# An antibody Fv against SAM hydroxide adenosyltransferase

A tryptophan on one of the target's strands marked this site, where two heavy-chain loops of the starting antibody met. The target was a bacterial SAM hydroxide adenosyltransferase, possibly a single domain of it. All structures and binding effects described here were predicted by computation, and none was measured.

Target sequence: VVELTYQKAKATKGEVKGNIPILDIQYGNVWSNISDELLNQAGIKLNDTLCVTISEGSQQKYAGKMPYVASFGDVPEGQPMVYLNSLLNVSVALNMDNFAQKHQVASGADWNIDVKKCTK

Starting Fv: VH: QVQLQQPGAELVKPGTSMKLSCKASGYLKDTDHFHWVKQRPGQGLEWIGMILVNEAILKYNENFKSKATLTVDKSSSTAYMQFSSLTSEDSAVYYCVRIIEVYYGGFYLNEYWGQGTTLTVSS VL: DIVLTQSPASLAVSLGQRATISCRASESLLFAGNNYLHWYQQKPGQPPKLLIFRASILYSGIPVRFSGSGSRTDFTLTINPVEADDVATYYCHQSRSRTHTFGSGTKLEIK

Co-folded model of the target and the binder:
């Protein structure tokens, strides 16, 4: 696969950045190109509270806190979460709701996602 | 009812290139993905690689990187694996696998296997 | 690549008894709360059929007499009770790493 216009996903301590190459459009789940290997490099662990920012180019479309969870059942209905999809990439969803539709998030080379451990 | 259709058998000569097809019933979602698996007669299973329907993510087993190219034609609901320069070691049954995953209130999986194509590479 | 070692290579079990098949991984398959180990059944002339995914979750349509257990590197498929229809080769499969791998298989026979 050619990542034509994508920036490579990258990790620094406590933070991973990448793009949104695809949505699971039927359910509004956001699938990023940030791998589990990058999460390990950043020291981000299951159950951390993560601060997530999503932007289209320079325009911020979402900013919020959510837990990094193993299962959708770990958050109440309608609440956001970071999870890993079957490709082991960082993904974002609302439990039983449509994150992308609610927050007007799409996919493409201009869509960026920043995930970091919340300092507070 | 058959979910994935593969040709039953293909007989080809060494050194040729060829493209195996895997036609899915119904429409493909961009997040569906296809895997290809090799099985030599009387032997175990070997994973070749996977591709998302929108082709944004593609992974190969290193042993097959120079041998196989995976593609998907969404308009015809067909996944393909193309071989470069076949040898007798490529003789095997090749399975395509379509995976449909749902992340909504939980994780739910639908996994469909084709019946396999028996490829014979013989002079 | 993550090597999956299955044992035994074959076993014979009486109808109505328990069969236990082991799969050991060369690296942990546990990540972010999930074990990326899956179990398949294959009968001659047929494609593999998914039984259990993520170590312990029963795939839709699979009888409850199949169950999976284990974590990290050590996993077990249990068939209880064994029925005649269970004669097949069983494979474990891992999706934890970029290159997926399968175990070498365990043939189950009725004695």
């Amino acid at each position: 696969v050619v990542e034509l216009t994508y920036q490579k996903a990258k990790a620094t301590k406590g933070e991973v950045k990448g793009n949104i190459p695809i949505l699971d459009i039927q359910y509004g789940n956001v699938w990023s190109n940030i791998s589990d290997e990058l999460l390990n490099q950043a020291g981000i662990k299951l159950n951390d509270t993560l601060c997530v920012t999503i932007s289209e180019g320079s325009q911020q479309k979402y900013a919020g806190k959510m837990p990094y969870v193993a299962s959708f059942g770990d958050v109440p209905e309608g609440q956001p979460m970071v999870y890993l999809n079957s490709l082991l990439n960082v993904s974002v969803a609302l439990n039983m709701d449509n994150f992308a539709q609610k927050h007007q998030v799409a996919s493409g080379a201009d869509w960026n996602i920043d995930v970091k451990k919340c300092t507070k | 009812q058959v979910q994935l259709q593969q040709p039953g058998a293909e007989l080809v000569k060494p050194g040729t290139s060829m493209k195996l097809s895997c036609k899915a019933s119904g429409y493909l979602k961009d997040t569906d993905h296809f895997h290809w698996v090799k099985q030599r007669p009387g032997q175990g299973l070997e994973w070749i690689g996977m591709i998302l329907v929108n082709e944004a993510i593609l992974k190969y087993n290193e042993n097959f990187k120079s041998k196989a190219t995976l593609t998907v034609d969404k308009s015809s609901s067909t996944a393909y694996m193309q071989f470069s320069s076949l040898t007798s070691e490529d003789s095997a049954v090749y399975y395509c696998v379509r995976i449909i995953e749902v992340y909504y209130g939980g994780f739910y999986l639908n996994e469909y296997w084709g019946q396999g194509t028996t490829l014979t590479v013989s002079s | 690549d993550i090597v999956l070692t299955q044992s035994p290579a074959s076993l014979a079990v009486s109808l109505g008894q328990r069969a236990t098949i082991s799969c050991r991984a060369s690296e942990s398959l546990l990540f972010a709360g999930n074990n990326y180990l899956h179990w398949y059944q294959q009968k001659p002339g047929q494609p593999p059929k998914l039984l259990i995914f993520r170590a312990s979750i029963l795939y839709s349509g699979i009888p409850v007499r199949f169950s999976g257990s284990g974590s990290r590197t050590d996993f077990t498929l249990t068939i209880n009770p064994v029925e005649a229809d269970d004669v097949a080769t069983y494979y474990c499969h891992q999706s934890r790493s970029r290159t997926h791998t399968f175990g070498s298989g365990t043939k189950l026979e009725i004695k």

Numbering runs sequentially along each chain, not by an antibody scheme. Each design was compared with the baseline, the best design up to that point.

## CDR-L1 and CDR-H2

The first design combined heavy-chain E55Q and light-chain G33L. The glutamate had grazed target V1, and the glycine target L46 and A70. Predicted affinity decreased relative to the baseline. The leucine settled against L46 and A70, but light-chain A32 lost target Y68, and light-chain N34 lost its hydrogen bond to the A70 backbone. Added bulk may have displaced the loop, though neither mutation was tested alone.

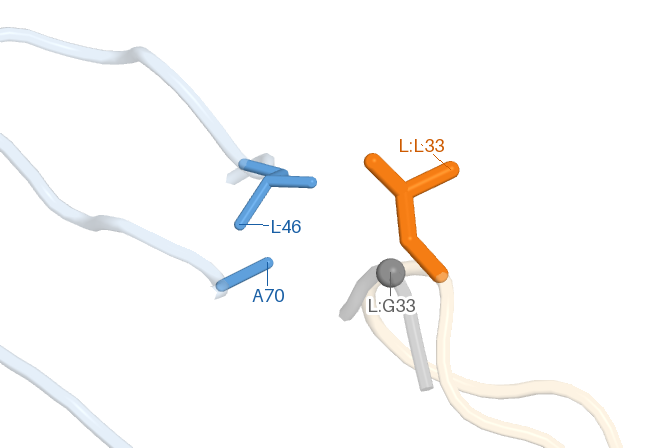
Light-chain G33L beside target L46 and A70, with the old side chain gray, the new one orange and target residues blue. The close-ups each come from a single predicted structure, whose polar contacts are dashed; the description keeps to bonds found in a majority of the models.

Light-chain Y36T shortened a tyrosine that rested on target L88. The short version: likely worse binding. Threonine made no lasting contact, probably for lack of reach, although light-chain F31 gave up target N40 and met L88.

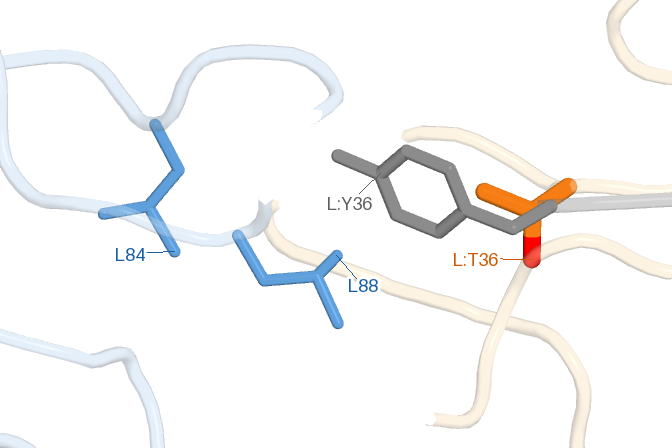
Light-chain Y36T with target L84 and L88.

## CDR-H3 and CDR-H1

Heavy-chain D30N and E101D altered an aspartate lying against target I22 and a glutamate hydrogen-bonded to target S86. The model said the pair weakened the interface. Both contacts survived, but hydrogen bonds from heavy-chain H33 to S86 and light-chain N34 to target A70 disappeared. The shorter acid may have held S86 only at its neighbors' expense.

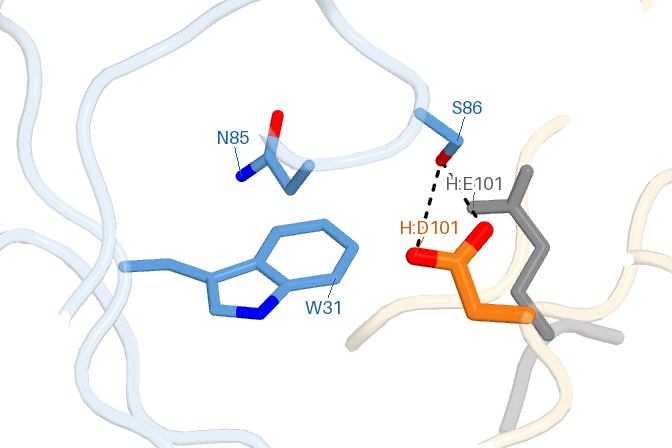
Heavy-chain E101D with target W31, N85 and S86.

Heavy-chain V102I and Y104R changed two residues that leaned on target Y27; the tyrosine also touched target M96 and hydrogen-bonded to its backbone. With these mutations, the complex was expected to form less readily. Isoleucine only brushed Y27, arginine found no stable partner, and heavy-chain Y103 lost target N29 and W31. The loop had apparently rearranged unfavorably.

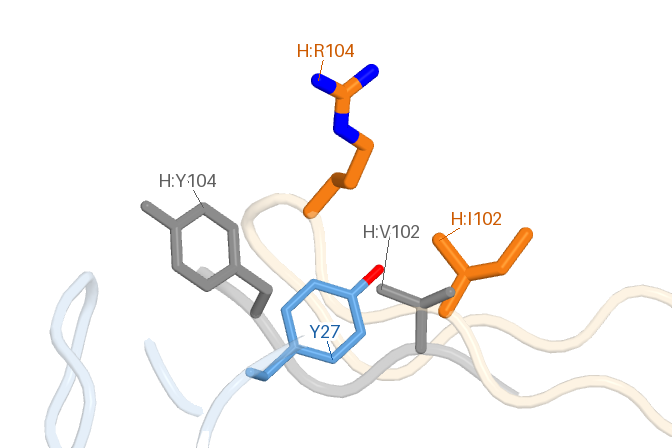
Heavy-chain Y104R and V102I near target Y27, with the old binder overlaid on the new pose.

## Around target L88, D24 and M96

Light-chain S95V replaced a CDR-L3 serine that skimmed target L88. Predicted affinity roughly matched the baseline, which was retained. Valine came no closer, so its hydrophobicity probably went unused.

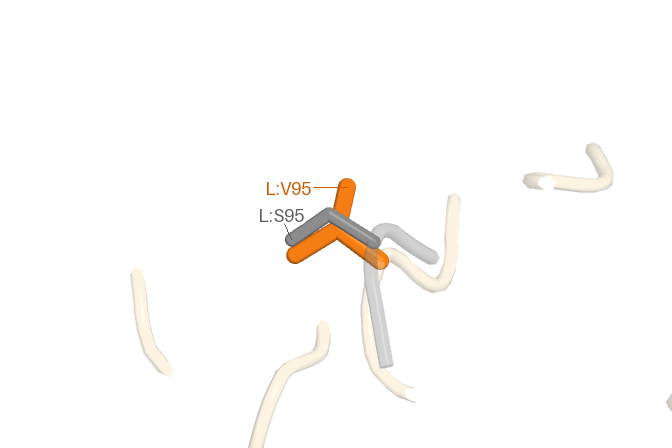
Light-chain S95V, with no target residue near enough to draw.

Heavy-chain K29Y and G106P removed a salt bridge to target D24 and a glancing contact with target F72. In short, binding was likely unchanged. The tyrosine lay against target Q26, proline made no lasting contact, and heavy-chain Y104 gained a backbone hydrogen bond with target M96. These gains may have offset the salt bridge.

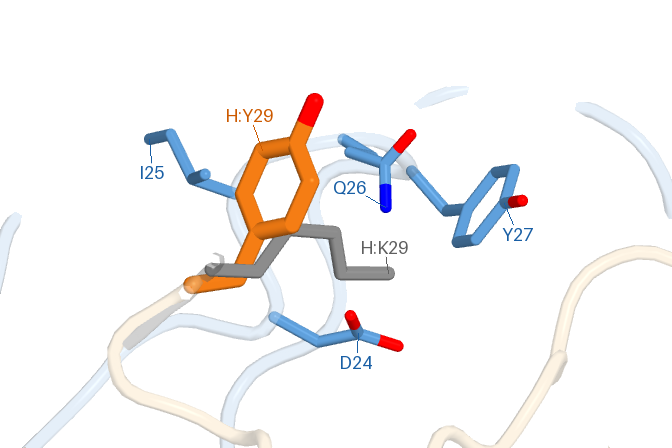
Heavy-chain K29Y with target D24, I25, Q26 and Y27.

Heavy-chain K59G removed a hydrogen bond to the target L87 backbone, while light-chain Y36L replaced the ring on target L88. The model left the interface about as strong as before. Glycine lost contact and leucine hardly reached L88, but light-chain F31 met L88 and light-chain R98 bonded to the L87 and L88 backbone. That compensation went further than with threonine at 36, which may explain the difference.

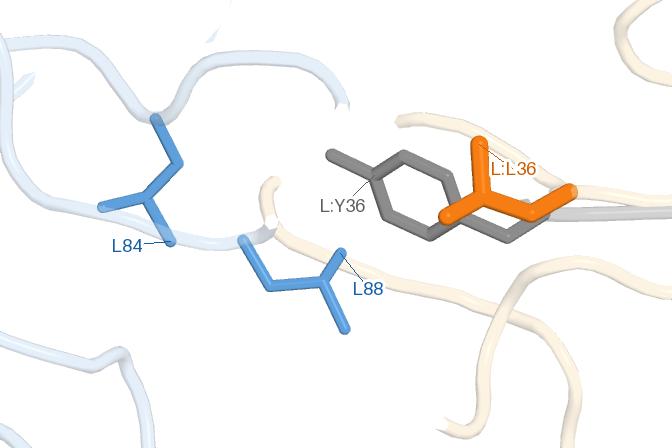
Light-chain Y36L with target L84 and L88.

Heavy-chain N54Q lengthened a residue against target I22, and heavy-chain Y104V removed the ring touching target Y27 and M96. The complex was predicted to form about as readily. Glutamine kept I22 and valine made no steady contact, while heavy-chain K29 and E101 gained hydrogen bonds to target Q26 and the S86 backbone. The tyrosine thus seemed dispensable, and its loss alone probably did not explain the earlier arginine design.

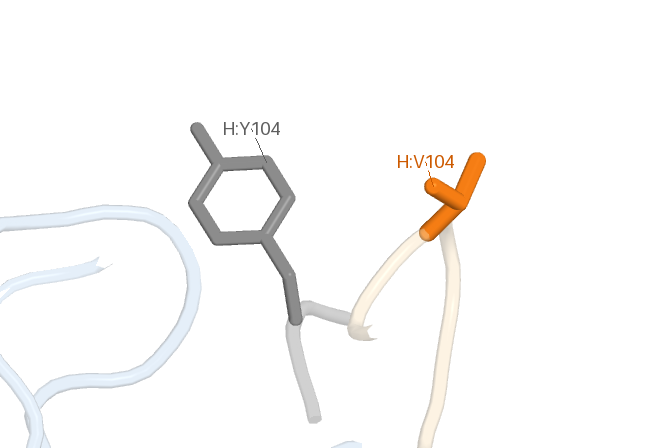
Heavy-chain Y104V, with the old binder overlaid on the new pose and no target residue near enough to draw.

## CDR-H2 and CDR-H1

Heavy-chain A56G and I57V trimmed an alanine grazing target V1 and P21 and an isoleucine against target L87. Predicted affinity increased, and this design became the baseline. Valine kept L87, glycine had no steady contact, and heavy-chain K59 lost its bond to the L87 backbone. The contacts did not explain the gain; glycine may have eased the loop's turn.

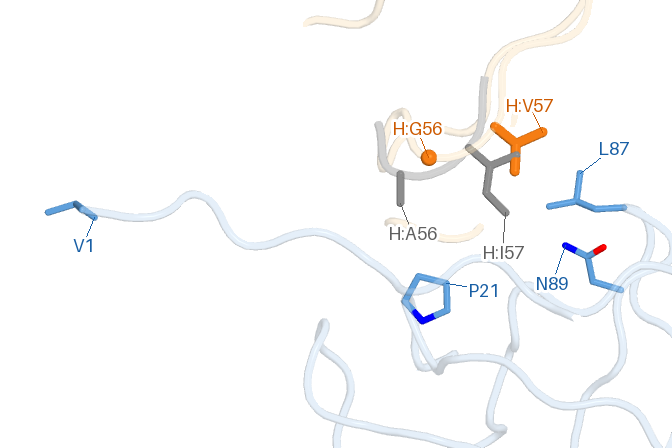
Heavy-chain I57V and A56G with target V1, P21, L87 and N89.

Heavy-chain T31Y enlarged a threonine nestled against target D24 and W31. The short version: likely much worse binding. Tyrosine touched the same residues, so the contacts offered little explanation, but a ring plausibly crowded a space suited to threonine.

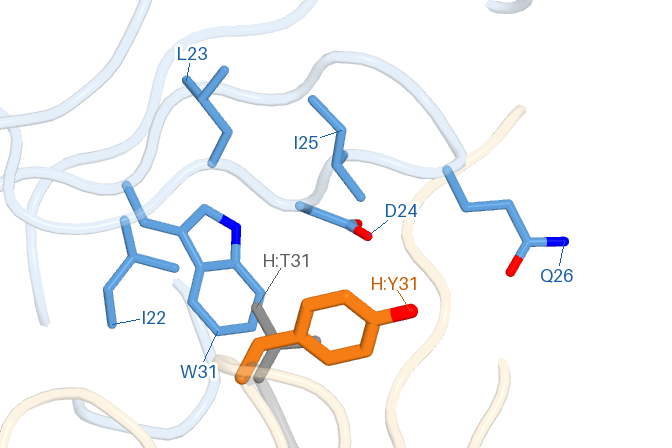
Heavy-chain T31Y with target I22, D24, Q26 and W31.

## The tip of CDR-H3

Heavy-chain Y103R came with light-chain A55D, at a position out of contact. The tyrosine had lain among target W31, F72, Y83 and N85, with hydrogen bonds to target N29 and the S86 backbone. The model said the pair strengthened the interface, and both were carried forward. Arginine lay against target Y27 and F72 and bonded to the backbone of target L94 and D97. Its long cationic side chain suits aromatic rings and backbone carbonyls, making it the likelier contributor, though it was not isolated. The aspartate stayed out of contact.

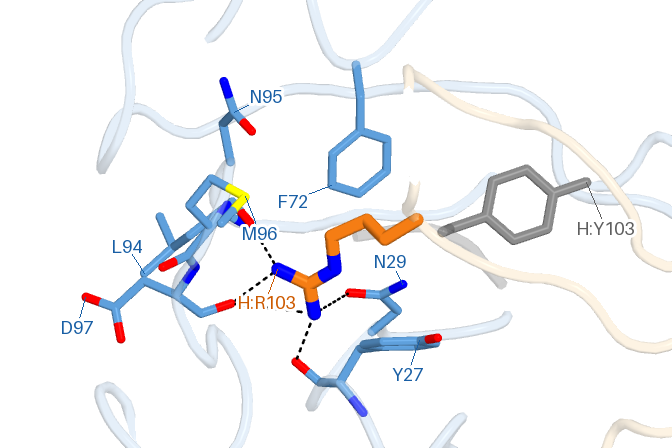
Heavy-chain Y103R with target Y27, F72, L94 and D97.

Heavy-chain R103E reversed that charge, while light-chain A32S added a hydroxyl to the residue against target Y68. The complex was predicted to form far less readily. Serine hydrogen-bonded to Y68, and glutamate recovered the former tyrosine's contacts, but close to target D24. Repulsion and burial of an acid among aromatic rings probably outweighed the new hydrogen bonds.

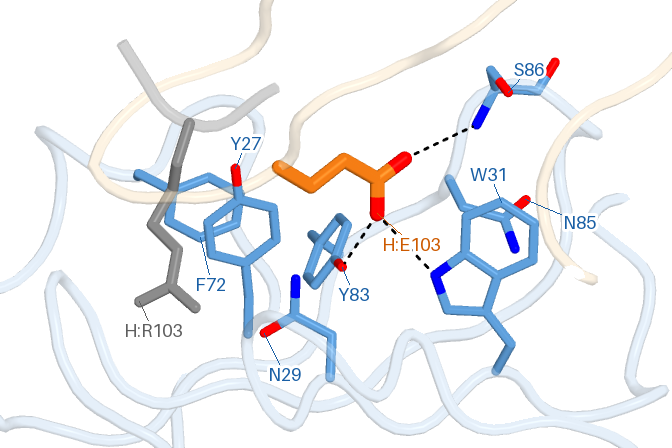
Heavy-chain R103E with target N29, W31, F72, Y83, N85 and S86.

## CDR-L1 and the heavy-chain loops

Light-chain F31E and Y36Q replaced rings that touched target D36, N40 and L84, and target L88, respectively. Predicted affinity fell below the baseline. Glutamate sat beside the like-charged D36, and glutamine scarcely met L88. Either repulsion or lost hydrophobic cover could have been responsible.

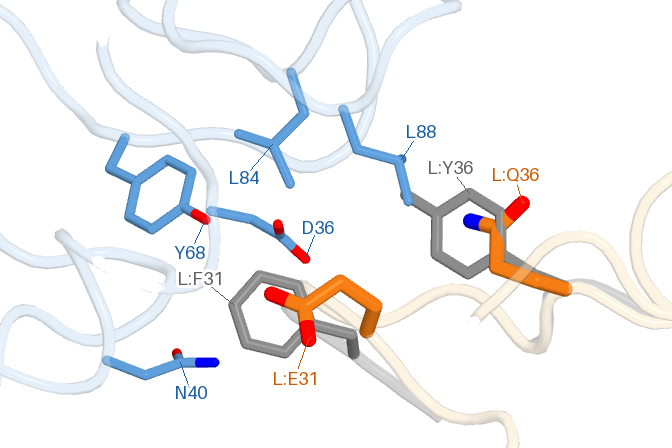
Light-chain F31E and Y36Q with target D36, N40, L84 and L88.

Heavy-chain E101D was paired with heavy-chain F107L. The glutamate had touched target W31 and N85 and hydrogen-bonded to target S86; the phenylalanine had no steady contact. In short, binding was likely much worse. Aspartate kept S86 but lost N85, leucine grazed target S71 and F72, and heavy-chain R103 lost target F72 and L94. Both designs containing E101D scored below their baselines, suggesting that length mattered, although each carried another mutation.

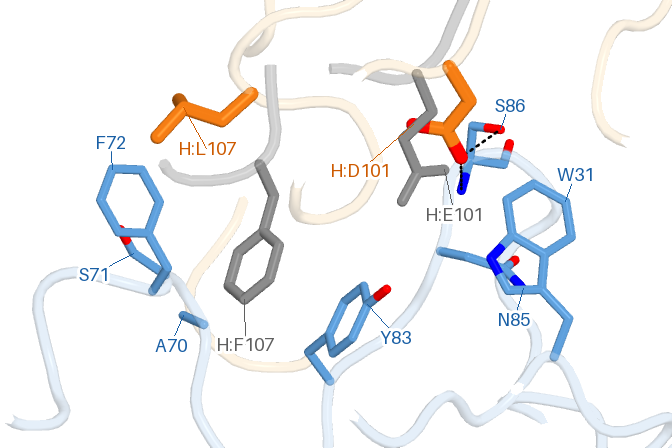
Heavy-chain E101D and F107L with target W31, S71, F72, N85 and S86.

Light-chain A32T enlarged the alanine against target Y68. The model said it weakened the interface. Threonine kept Y68, but heavy-chain R103 lost target F72 and its bonds to target L94 and D97. The branched side chain may have nudged the whole Fv.

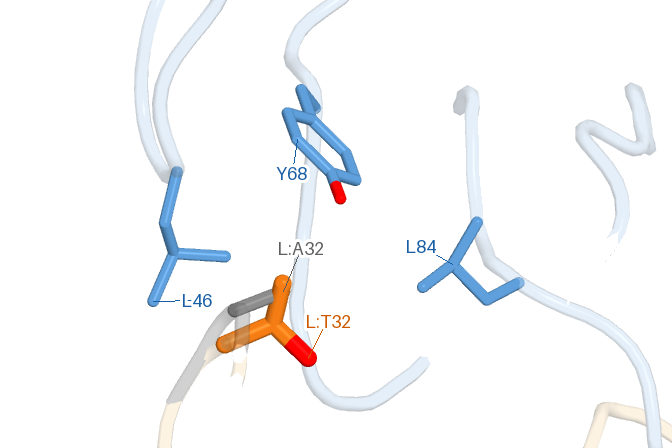
Light-chain A32T with target L46, Y68 and L84.

Light-chain F31L replaced the ring against target D36, N40 and L84. The complex was predicted to form more readily, and this became the baseline. Leucine kept D36 and L84 and traded N40 for target L88. Light-chain R98 gained a salt bridge to D36 and hydrogen bonds to the backbone of target L87 and L88. A smaller hydrophobe, without glutamate's charge, apparently fitted the leucine patch and made room for the arginine.

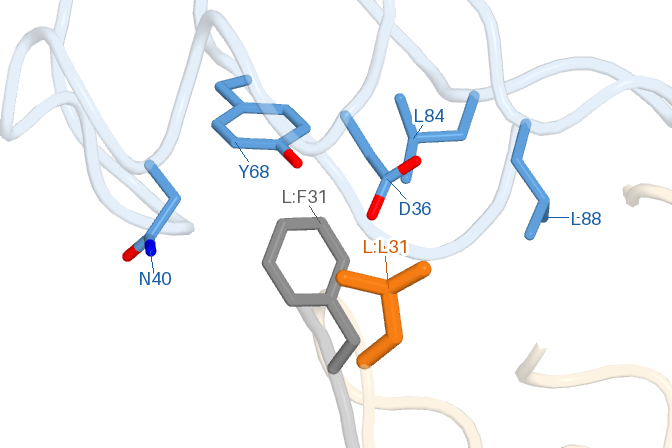
Light-chain F31L with target D36, N40, L84 and L88.

Heavy-chain G56Y and G105W enlarged two glycines, the former grazing target V1 and V2 and the latter out of contact. Predicted affinity roughly matched the baseline, so neither was kept. Tyrosine rested on target P21 and tryptophan found no steady partner. Both positions seemed to have room, so smallness at 56 was probably not essential.

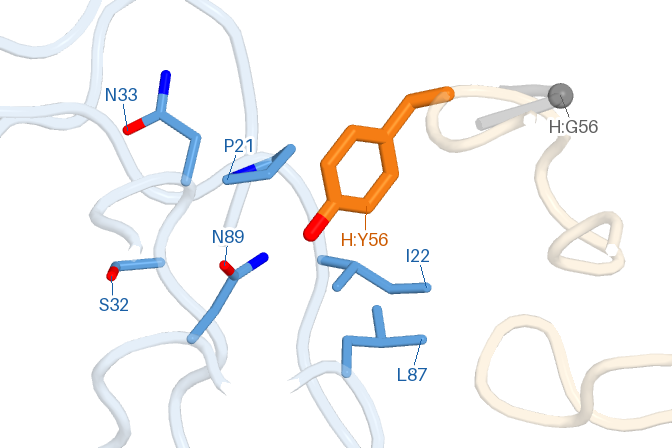
Heavy-chain G56Y with target P21, I22, L87 and N89, with the old binder overlaid on the new pose.

## The whole interface

The best design carried heavy-chain A56G, I57V and Y103R with light-chain F31L and A55D. Its interface was modelled confidently, and its predicted binding was far better than that of the starting Fv.

Final Fv: VH: QVQLQQPGAELVKPGTSMKLSCKASGYLKDTDHFHWVKQRPGQGLEWIGMILVNEGVLKYNENFKSKATLTVDKSSSTAYMQFSSLTSEDSAVYYCVRIIEVRYGGFYLNEYWGQGTTLTVSS VL: DIVLTQSPASLAVSLGQRATISCRASESLLLAGNNYLHWYQQKPGQPPKLLIFRDSILYSGIPVRFSGSGSRTDFTLTINPVEADDVATYYCHQSRSRTHTFGSGTKLEIK

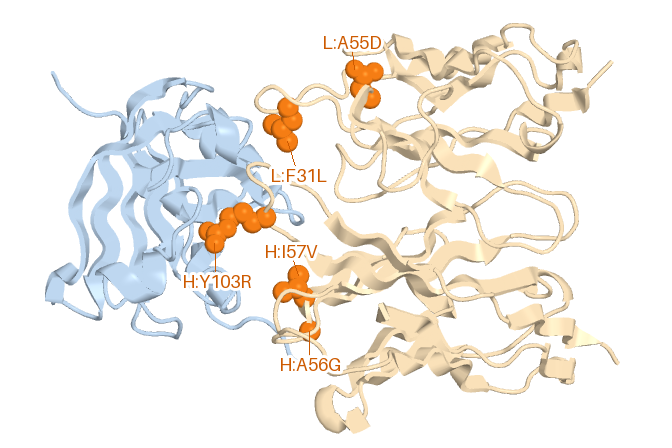
The final complex, with the target pale blue, the binder pale orange and side chains that differ from the start as orange spheres.

On the heavy chain, the predictions favored arginine at 103 against target Y27 and F72, glutamate at 101 holding target S86 alongside heavy-chain H33, and compact threonine at 31 against target D24 and W31. On the light chain, they favored leucine at 31 and tyrosine at 36 over the target's L84 and L88 patch, alanine at 32 against target Y68, and arginines at 96 and 98 facing target D36.

They disfavored acids near target D24 or D36, a ring at heavy-chain 31, branching at light-chain 32 and polar replacements for light-chain Y36. With less certainty, they also argued against shortening heavy-chain E101 or enlarging light-chain G33.